The target was ApaG, a protein from Myxococcota, and the sequence used here may be a single domain of it. Its binding site lay across a set of beta strands and the neighboring loops, including residues near both ends of the chain.

Target sequence: MVVSTAITQGIRVTVSTVYVPTQSSPTEHRYVFAYTVRIANEGTEPAQLRTRHWIITHGSGKVEEVRGPGVVGQQPSLKPGEHFEYTSGCVLETPRGTMRGTYQMHRPDGRVFDAEIASFTLAMPHSLN

The starting design was a minibinder of 64 residues: DEEDEEFFIRMIKYYRKYKDEGYSDKETFKKLEKRFYKEIIKNPVFKQIFKQFKKAVLQPLPRI

In silico complex, binder last:
Amino acid sequence: MVVSTAITQGIRVTVSTVYVPTQSSPTEHRYVFAYTVRIANEGTEPAQLRTRHWIITHGSGKVEEVRGPGVVGQQPSLKPGEHFEYTSGCVLETPRGTMRGTYQMHRPDGRVFDAEIASFTLAMPHSLN
Amino acid sequence: DEEDEEFFIRMIKYYRKYKDEGYSDKETFKKLEKRFYKEIIKNPVFKQIFKQFKKAVLQPLPRI
Repeated sequence: MVVSTAITQGIRVTVSTVYVPTQSSPTEHRYVFAYTVRIANEGTEPAQLRTRHWIITHGSGKVEEVRGPGVVGQQPSLKPGEHFEYTSGCVLETPRGTMRGTYQMHRPDGRVFDAEIASFTLAMPHSLN
Repeated sequence: DEEDEEFFIRMIKYYRKYKDEGYSDKETFKKLEKRFYKEIIKNPVFKQIFKQFKKAVLQPLPRI
């Protein structure tokens, strides 16, 4: 279920994925995946997610890079012990690829750091060829 | 994990079957919940796979 986890300065980022055949079309080279991210503050200080940075690598070697404010239209503030969870979609041109990246986090005193999103694989199940 | 993948494939097979029979996505998930109830209550990973797929189909997926 969980395909990656990493912790940076108390912020744990955990990702799980599912292939979405209903939105995919292999004959059109479209492979849709839903990924669910859980961002948990396991540290002792508050932090707010301000921006996201994704690096997507298709099975062909094609790389896409996405930067933007927040996640799903939100910039969640996380007190110690709080978490935020969301689901988004990623479209690959190949049945397999990877994602990795960072979330830019801000502390109330103005410190900024990047919380790691450890690389994970997106793969169509073998039996769905 | 092969058991998880096999559950997912069976779930997709019935999803497609109910859609071919003309059911809406909401009606289809009601039928899937009934069809797979025993497996879902016994296996937390299957429960999570089902919930994640249901969410992905019933809600627009925001872009990356």

Every structure and outcome described here came from computation, with nothing measured at the bench.

At the start, the binder's first helix lay against target residues Val18, Pro21 and Thr22 and the stretch from Pro125 to Leu128. Its third helix crossed the target's strands near Ser16, Thr36 and Thr87. Its C-terminal loop formed backbone hydrogen bonds with target Gly89 and reached as far as Trp54, Ile56 and Val66. Each mutant was made from the best design so far, called the working design, and compared with it.

The first mutant, F53V in the third helix, underperformed the starting design in silico. Binder Phe53 had only grazed target Val18, Tyr19, Pro21 and Thr22, and the valine could not be placed reliably. Such light contacts did not explain the loss, although the large ring may have supported the binder's own fold. Phenylalanine stayed.

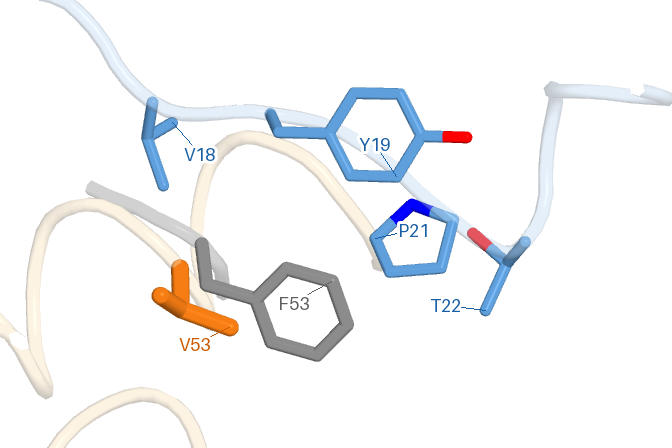
F53V is shown near target Val18, Tyr19, Pro21 and Thr22, with the old side chain in gray, the new one in orange and the target's residues in blue. Dashes in these pictures mark polar contacts in a single prediction; the discussion ignores those that don't recur across predictions.

Q48L, also in the third helix, made no appreciable difference to the prediction. Binder Gln48 had rested against target Met1, whereas leucine only brushed Met1, Val2 and Ser16. Replacing an amide with a hydrocarbon tends to pay when the new group becomes buried, and this leucine apparently found little to cover. The mutation was not kept.

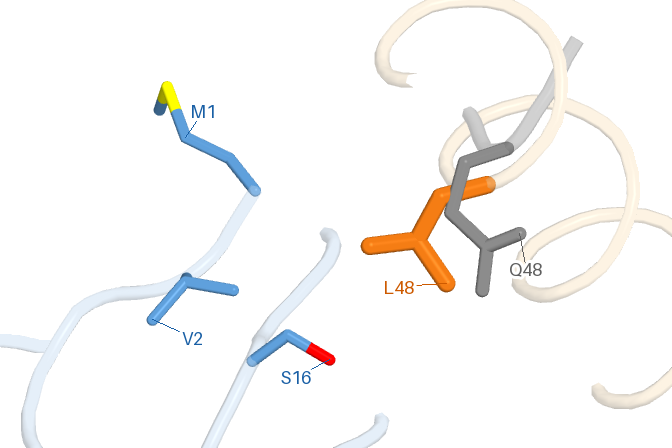
Q48L is shown beside target Met1, Val2 and Ser16.

The Q52Y mutant was about as likely to bind as the working design, by the model. From the third helix, binder Gln52 had hydrogen-bonded to target Thr36 and the backbone of Ser16 while lying against Thr17 and Val18. The tyrosine's position was uncertain, so there was no telling which of those interactions it preserved or replaced. The working design was left as it was.

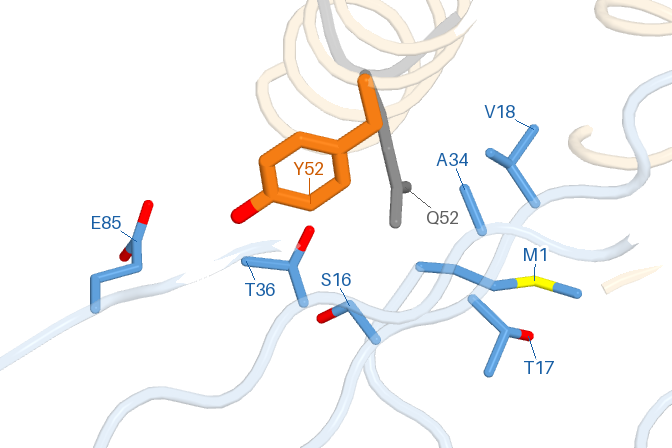
Q52Y appears among target residues including Ser16, Thr17, Val18 and Thr36.

Q48M was expected neither to help nor to hurt. The flexible methionine side chain kept the glutamine's contact with target Met1 and also settled against Val2 and Ser16. Wider contact thus brought no predicted benefit, perhaps because much of it involved the tip of the target chain, a kind of region that is often mobile and exposed. Gln48 remained in the binder.

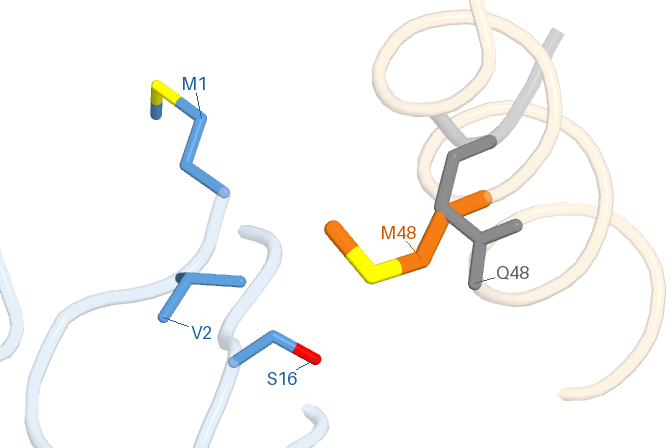
Q48M is drawn with target Met1, Val2 and Ser16.

I64V, at the binder's C terminus, outperformed the working design in silico. Ile64 had nestled against target Trp54, Ile56, Val66 and Cys90, with its backbone hydrogen-bonded to target Arg52 and Gly89. Valine preserved all of this and also touched target Met99. It has the same branching at the beta carbon as isoleucine but is one carbon smaller, so it may have fitted this hydrophobic patch more comfortably while the backbone stayed tethered. I64V was carried forward.

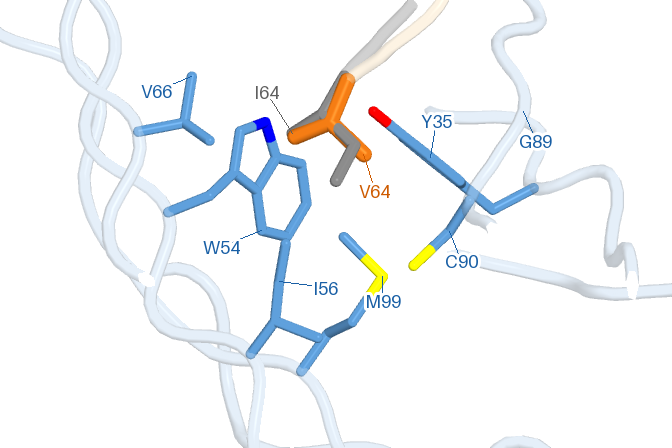
I64V is shown with target Tyr35, Trp54, Ile56, Val66, Gly89, Cys90 and Met99.

On that new background, Q48V made binding less likely, by the model. In the updated working design, binder Gln48 formed a hydrogen bond with target Ser16, which a valine side chain cannot do. Leucine and methionine had been tolerated earlier without an amide, however, so a likelier reason was that the short, beta-branched valine suits a helix less well than any of these residues. No dependable placement of the valine was available to check this idea, and the mutant was dropped.

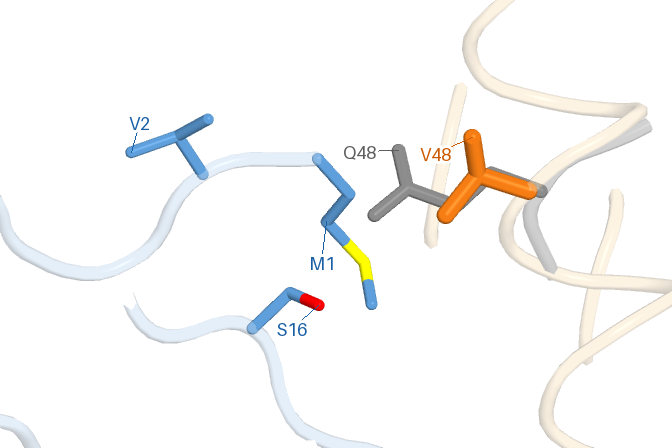
Q48V is pictured next to target Met1, Val2 and Ser16.

Q52T outperformed the working design in silico by a wide margin. Binder Gln52 had been hydrogen-bonded to target Ser16 and Thr36 and had leaned on Val18. Threonine gave up Ser16, kept the Thr36 bond and the Val18 contact, and added packing against target Ala34. Elsewhere on the third helix, binder Ile49 came into contact with target Val18, and binder Lys51 formed a salt bridge with target Glu85.

Threonine carries a hydroxyl and a methyl group close to the backbone, a reasonable match for a strand surface that mixes polar and nonpolar groups. Its short reach may have let the helix seat itself better than the longer glutamine or bulky tyrosine allowed, which would account for the gains by its neighbors. Q52T joined I64V in the working design.

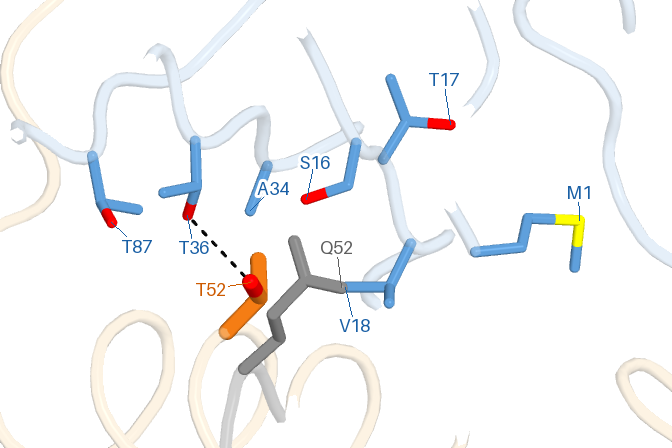
Q52T is shown among target residues including Ser16, Val18, Ala34 and Thr36.

D4L, in the first helix, was expected to hurt. Both aspartate and leucine lay against target Met1, and in the mutant binder Phe8 reached Met1 as well, so the contacts offered no explanation. An acidic residue near the start of a helix often stabilizes it by interacting with the helix dipole, and that benefit may have been lost. The binder kept Asp4.

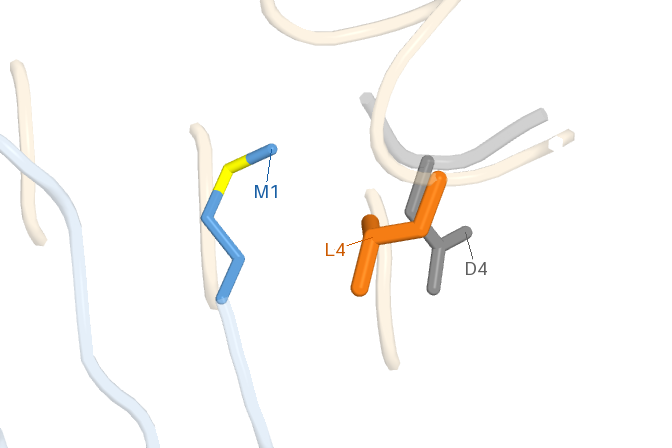
D4L is drawn beside target Met1.

The F8A mutant also underperformed in silico. From the first helix, binder Phe8 had spanned target Val18, Tyr19 and Pro125, linking a strand to the target's C-terminal loop. Alanine made no lasting contact with the target. Its methyl group was presumably too short to reach the surface that the ring had covered, and the mutation was discarded.

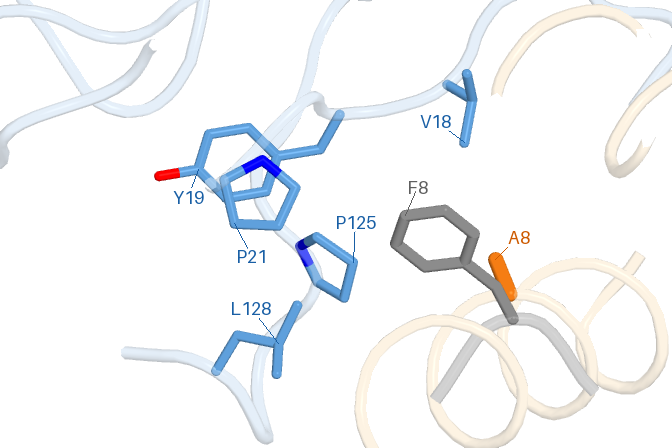
F8A appears with target Val18, Tyr19, Pro21, Pro125 and Leu128.

F8Q, at the same position, came out level with the working design in the model. Glutamine still reached target Val18 and Pro125, and it replaced the packing against Tyr19 with a hydrogen bond to that residue's backbone. Binder Phe53 gained contact with target Val18 and Pro21, while binder Ile9 lost contact with target Leu128. Taken with the alanine result, this suggested that position 8 needed reach more than it needed an aromatic ring. With no predicted gain, Phe8 was retained.

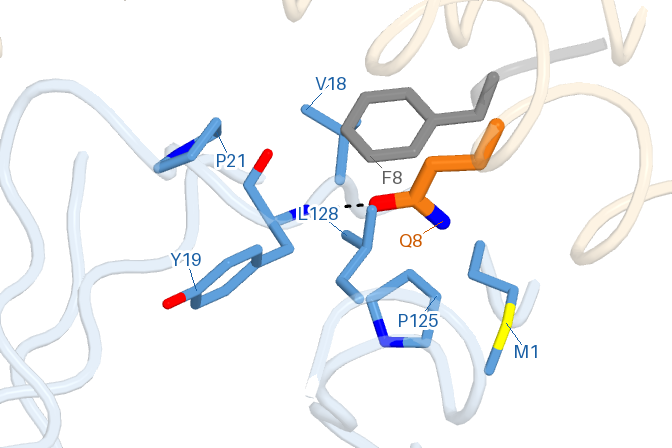
F8Q is shown near target residues including Val18, Tyr19 and Pro125.

With V64D, the binder was less likely to bind, by the model. Val64 had been in contact with target Tyr35, Trp54, Ile56 and Val66, and of these aspartate held on to Ile56 alone. The backbone hydrogen bonds to target Arg52 and Gly89 survived, and another formed to Ser88. They apparently could not make up for the lost packing and the cost of bringing a charged group, which prefers water, onto a hydrophobic patch. Valine stayed.

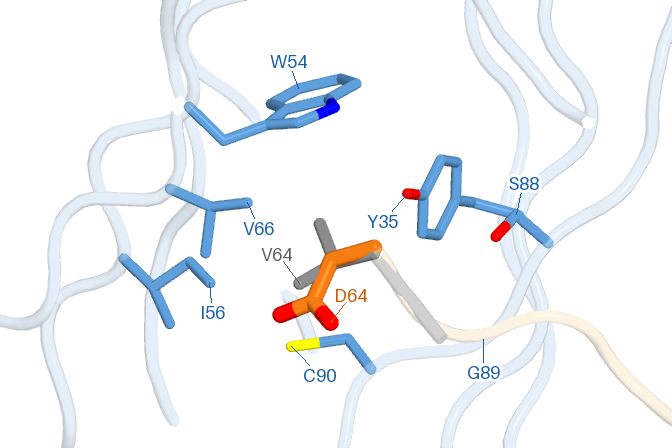
V64D is pictured with target Tyr35, Trp54, Ile56, Val66, Ser88, Gly89 and Cys90.

The model expected Y15N, farther along the first helix, to hurt. Binder Tyr15 had rested on target Thr22, which the shorter asparagine scarcely reached. The broad face of the ring probably supplied useful packing at this edge of the site, though asparagine's weak preference for helices could also have contributed. The mutation was not adopted.

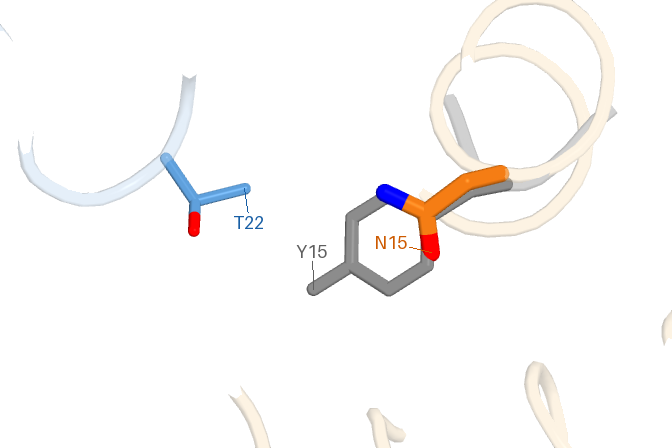
Y15N is shown next to target Thr22.

K55R, in the third helix, made binding more likely, by the model. Lysine and arginine both lay against target Thr87, so no new contact accounted for the improvement. Arginine keeps the positive charge but spreads it over a flat guanidinium group, which may have suited the strand surface near the target's acidic Glu85, although no salt bridge from Arg55 appeared in this mutant. The working design now carried I64V, Q52T and K55R.

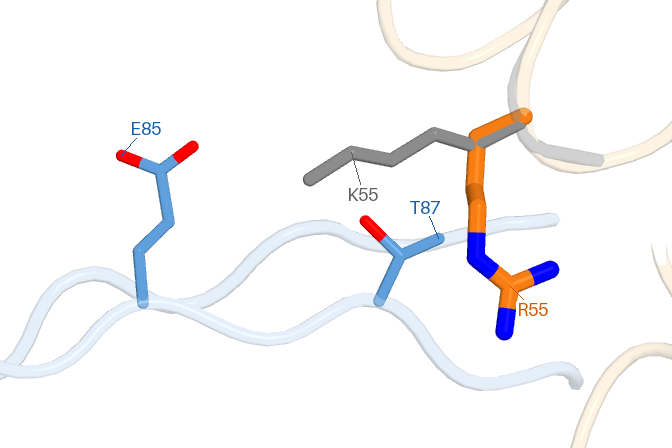
K55R is drawn with target Glu85 and Thr87.

D4L was then made on this updated design, and it underperformed in silico as it had before. Leucine preserved the aspartate's contact with target Met1, and binder Phe8 again reached Met1. In addition, binder Thr52 touched target Tyr35 and binder Arg55 formed a salt bridge with target Glu85. A repeated loss despite added contacts was consistent with Asp4 serving the binder's own helix or charge balance, and the aspartate was kept.

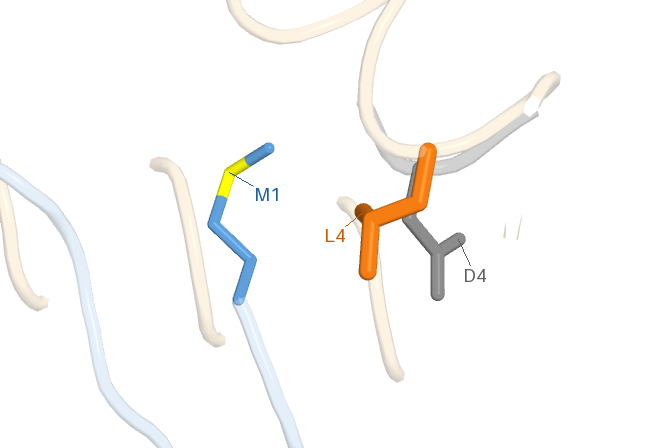
D4L is shown alongside target Met1.

V45F, in the third helix, left the prediction essentially unchanged. Binder Val45 had lain against target Met1 and shared a backbone hydrogen bond with it. Phenylalanine did the same and extended to target Val2. As with Q48M, covering more of the target's N terminus seemed to be worth little, and the backbone bond was indifferent to the swap. The binder retained Val45.

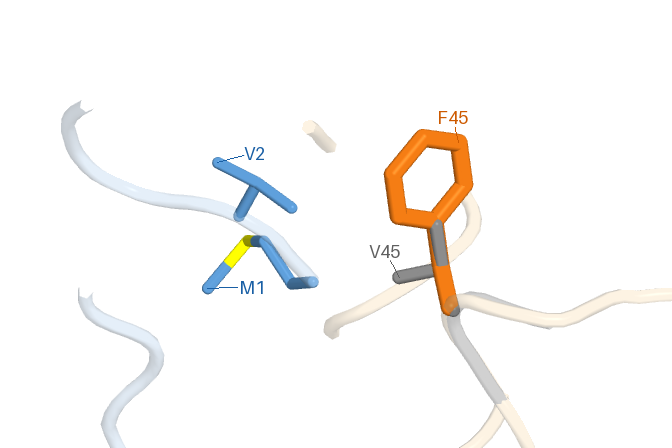
V45F appears beside target Met1 and Val2.

V64M was expected to hurt binding. Methionine kept the valine's contacts with target Ile56, Val66 and Cys90 and reached Met99, but it lost the aromatic residues Tyr35 and Trp54. The backbone bonds to target Arg52 and Gly89 persisted, and the backbones of binder Pro62 and Arg63 gained hydrogen bonds to target Ser88. Hydrophobicity alone therefore seemed insufficient here. Among isoleucine, valine, aspartate and methionine, the patch appeared to prefer the side chain that was both compact and nonpolar, and Val64 stayed.

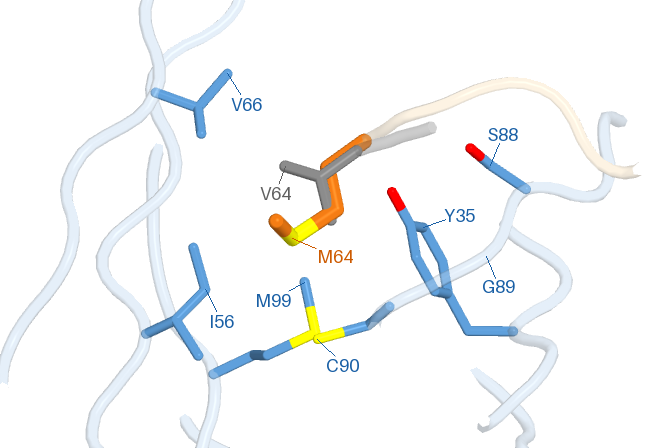
V64M is shown with target Tyr35, Ile56, Val66, Ser88, Gly89, Cys90 and Met99.

The I12L mutant performed on a par with the working design in silico. Either isomer at this position in the first helix sat against target Pro21 and Leu128, suggesting that this nonpolar surface cared little about where the side chain branched. Binder Phe8 lost contact with target Tyr19, and binder Ile9 with target Ser127, at no evident cost. Ile12 was kept.

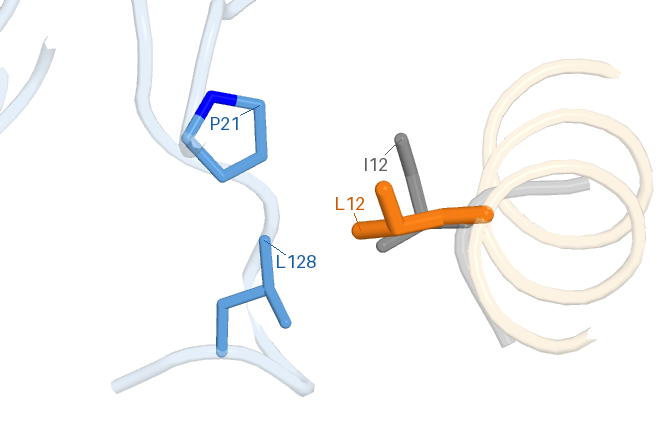
I12L is pictured near target Pro21 and Leu128.

The best design overall carried Q52T, K55R and I64V. It far outperformed the starting design in silico, and its interface was predicted with confidence.

Final sequence: DEEDEEFFIRMIKYYRKYKDEGYSDKETFKKLEKRFYKEIIKNPVFKQIFKTFKRAVLQPLPRV

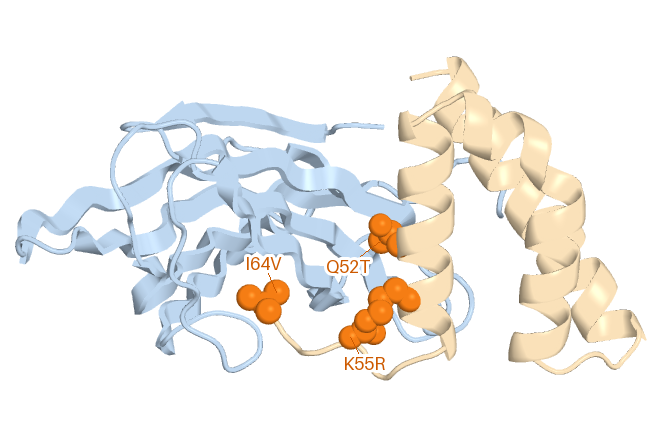
The whole final complex is shown with the target in pale blue, the binder in pale orange and the side chains that differ from the start as orange spheres.

Against this target, the predictions favored a close fit to the strand surface over simply adding contacts. The largest gain came at binder position 52, where a small threonine hydrogen-bonded to target Thr36 and lay against Val18 and Ala34, accompanied by binder Ile49 on target Val18 and binder Lys51 paired with target Glu85. At binder position 55, arginine was preferred to lysine over target Thr87. The binder's tail was held by backbone hydrogen bonds to target Gly89 and Arg52, and it did best with a compact valine at position 64 against target Tyr35, Trp54, Ile56, Val66 and Cys90. In the first helix, the model favored a side chain at position 8 long enough to reach target Val18 and Pro125, either phenylalanine or glutamine, along with isoleucine or leucine at 12 and tyrosine at 15.

The predictions argued against a charged or long side chain at binder position 64, against shrinking Phe8, Tyr15 or Phe53 to small residues, and against valine at 48 or leucine in place of Asp4. Extra hydrophobic bulk near target Met1 and Val2 never brought a predicted gain.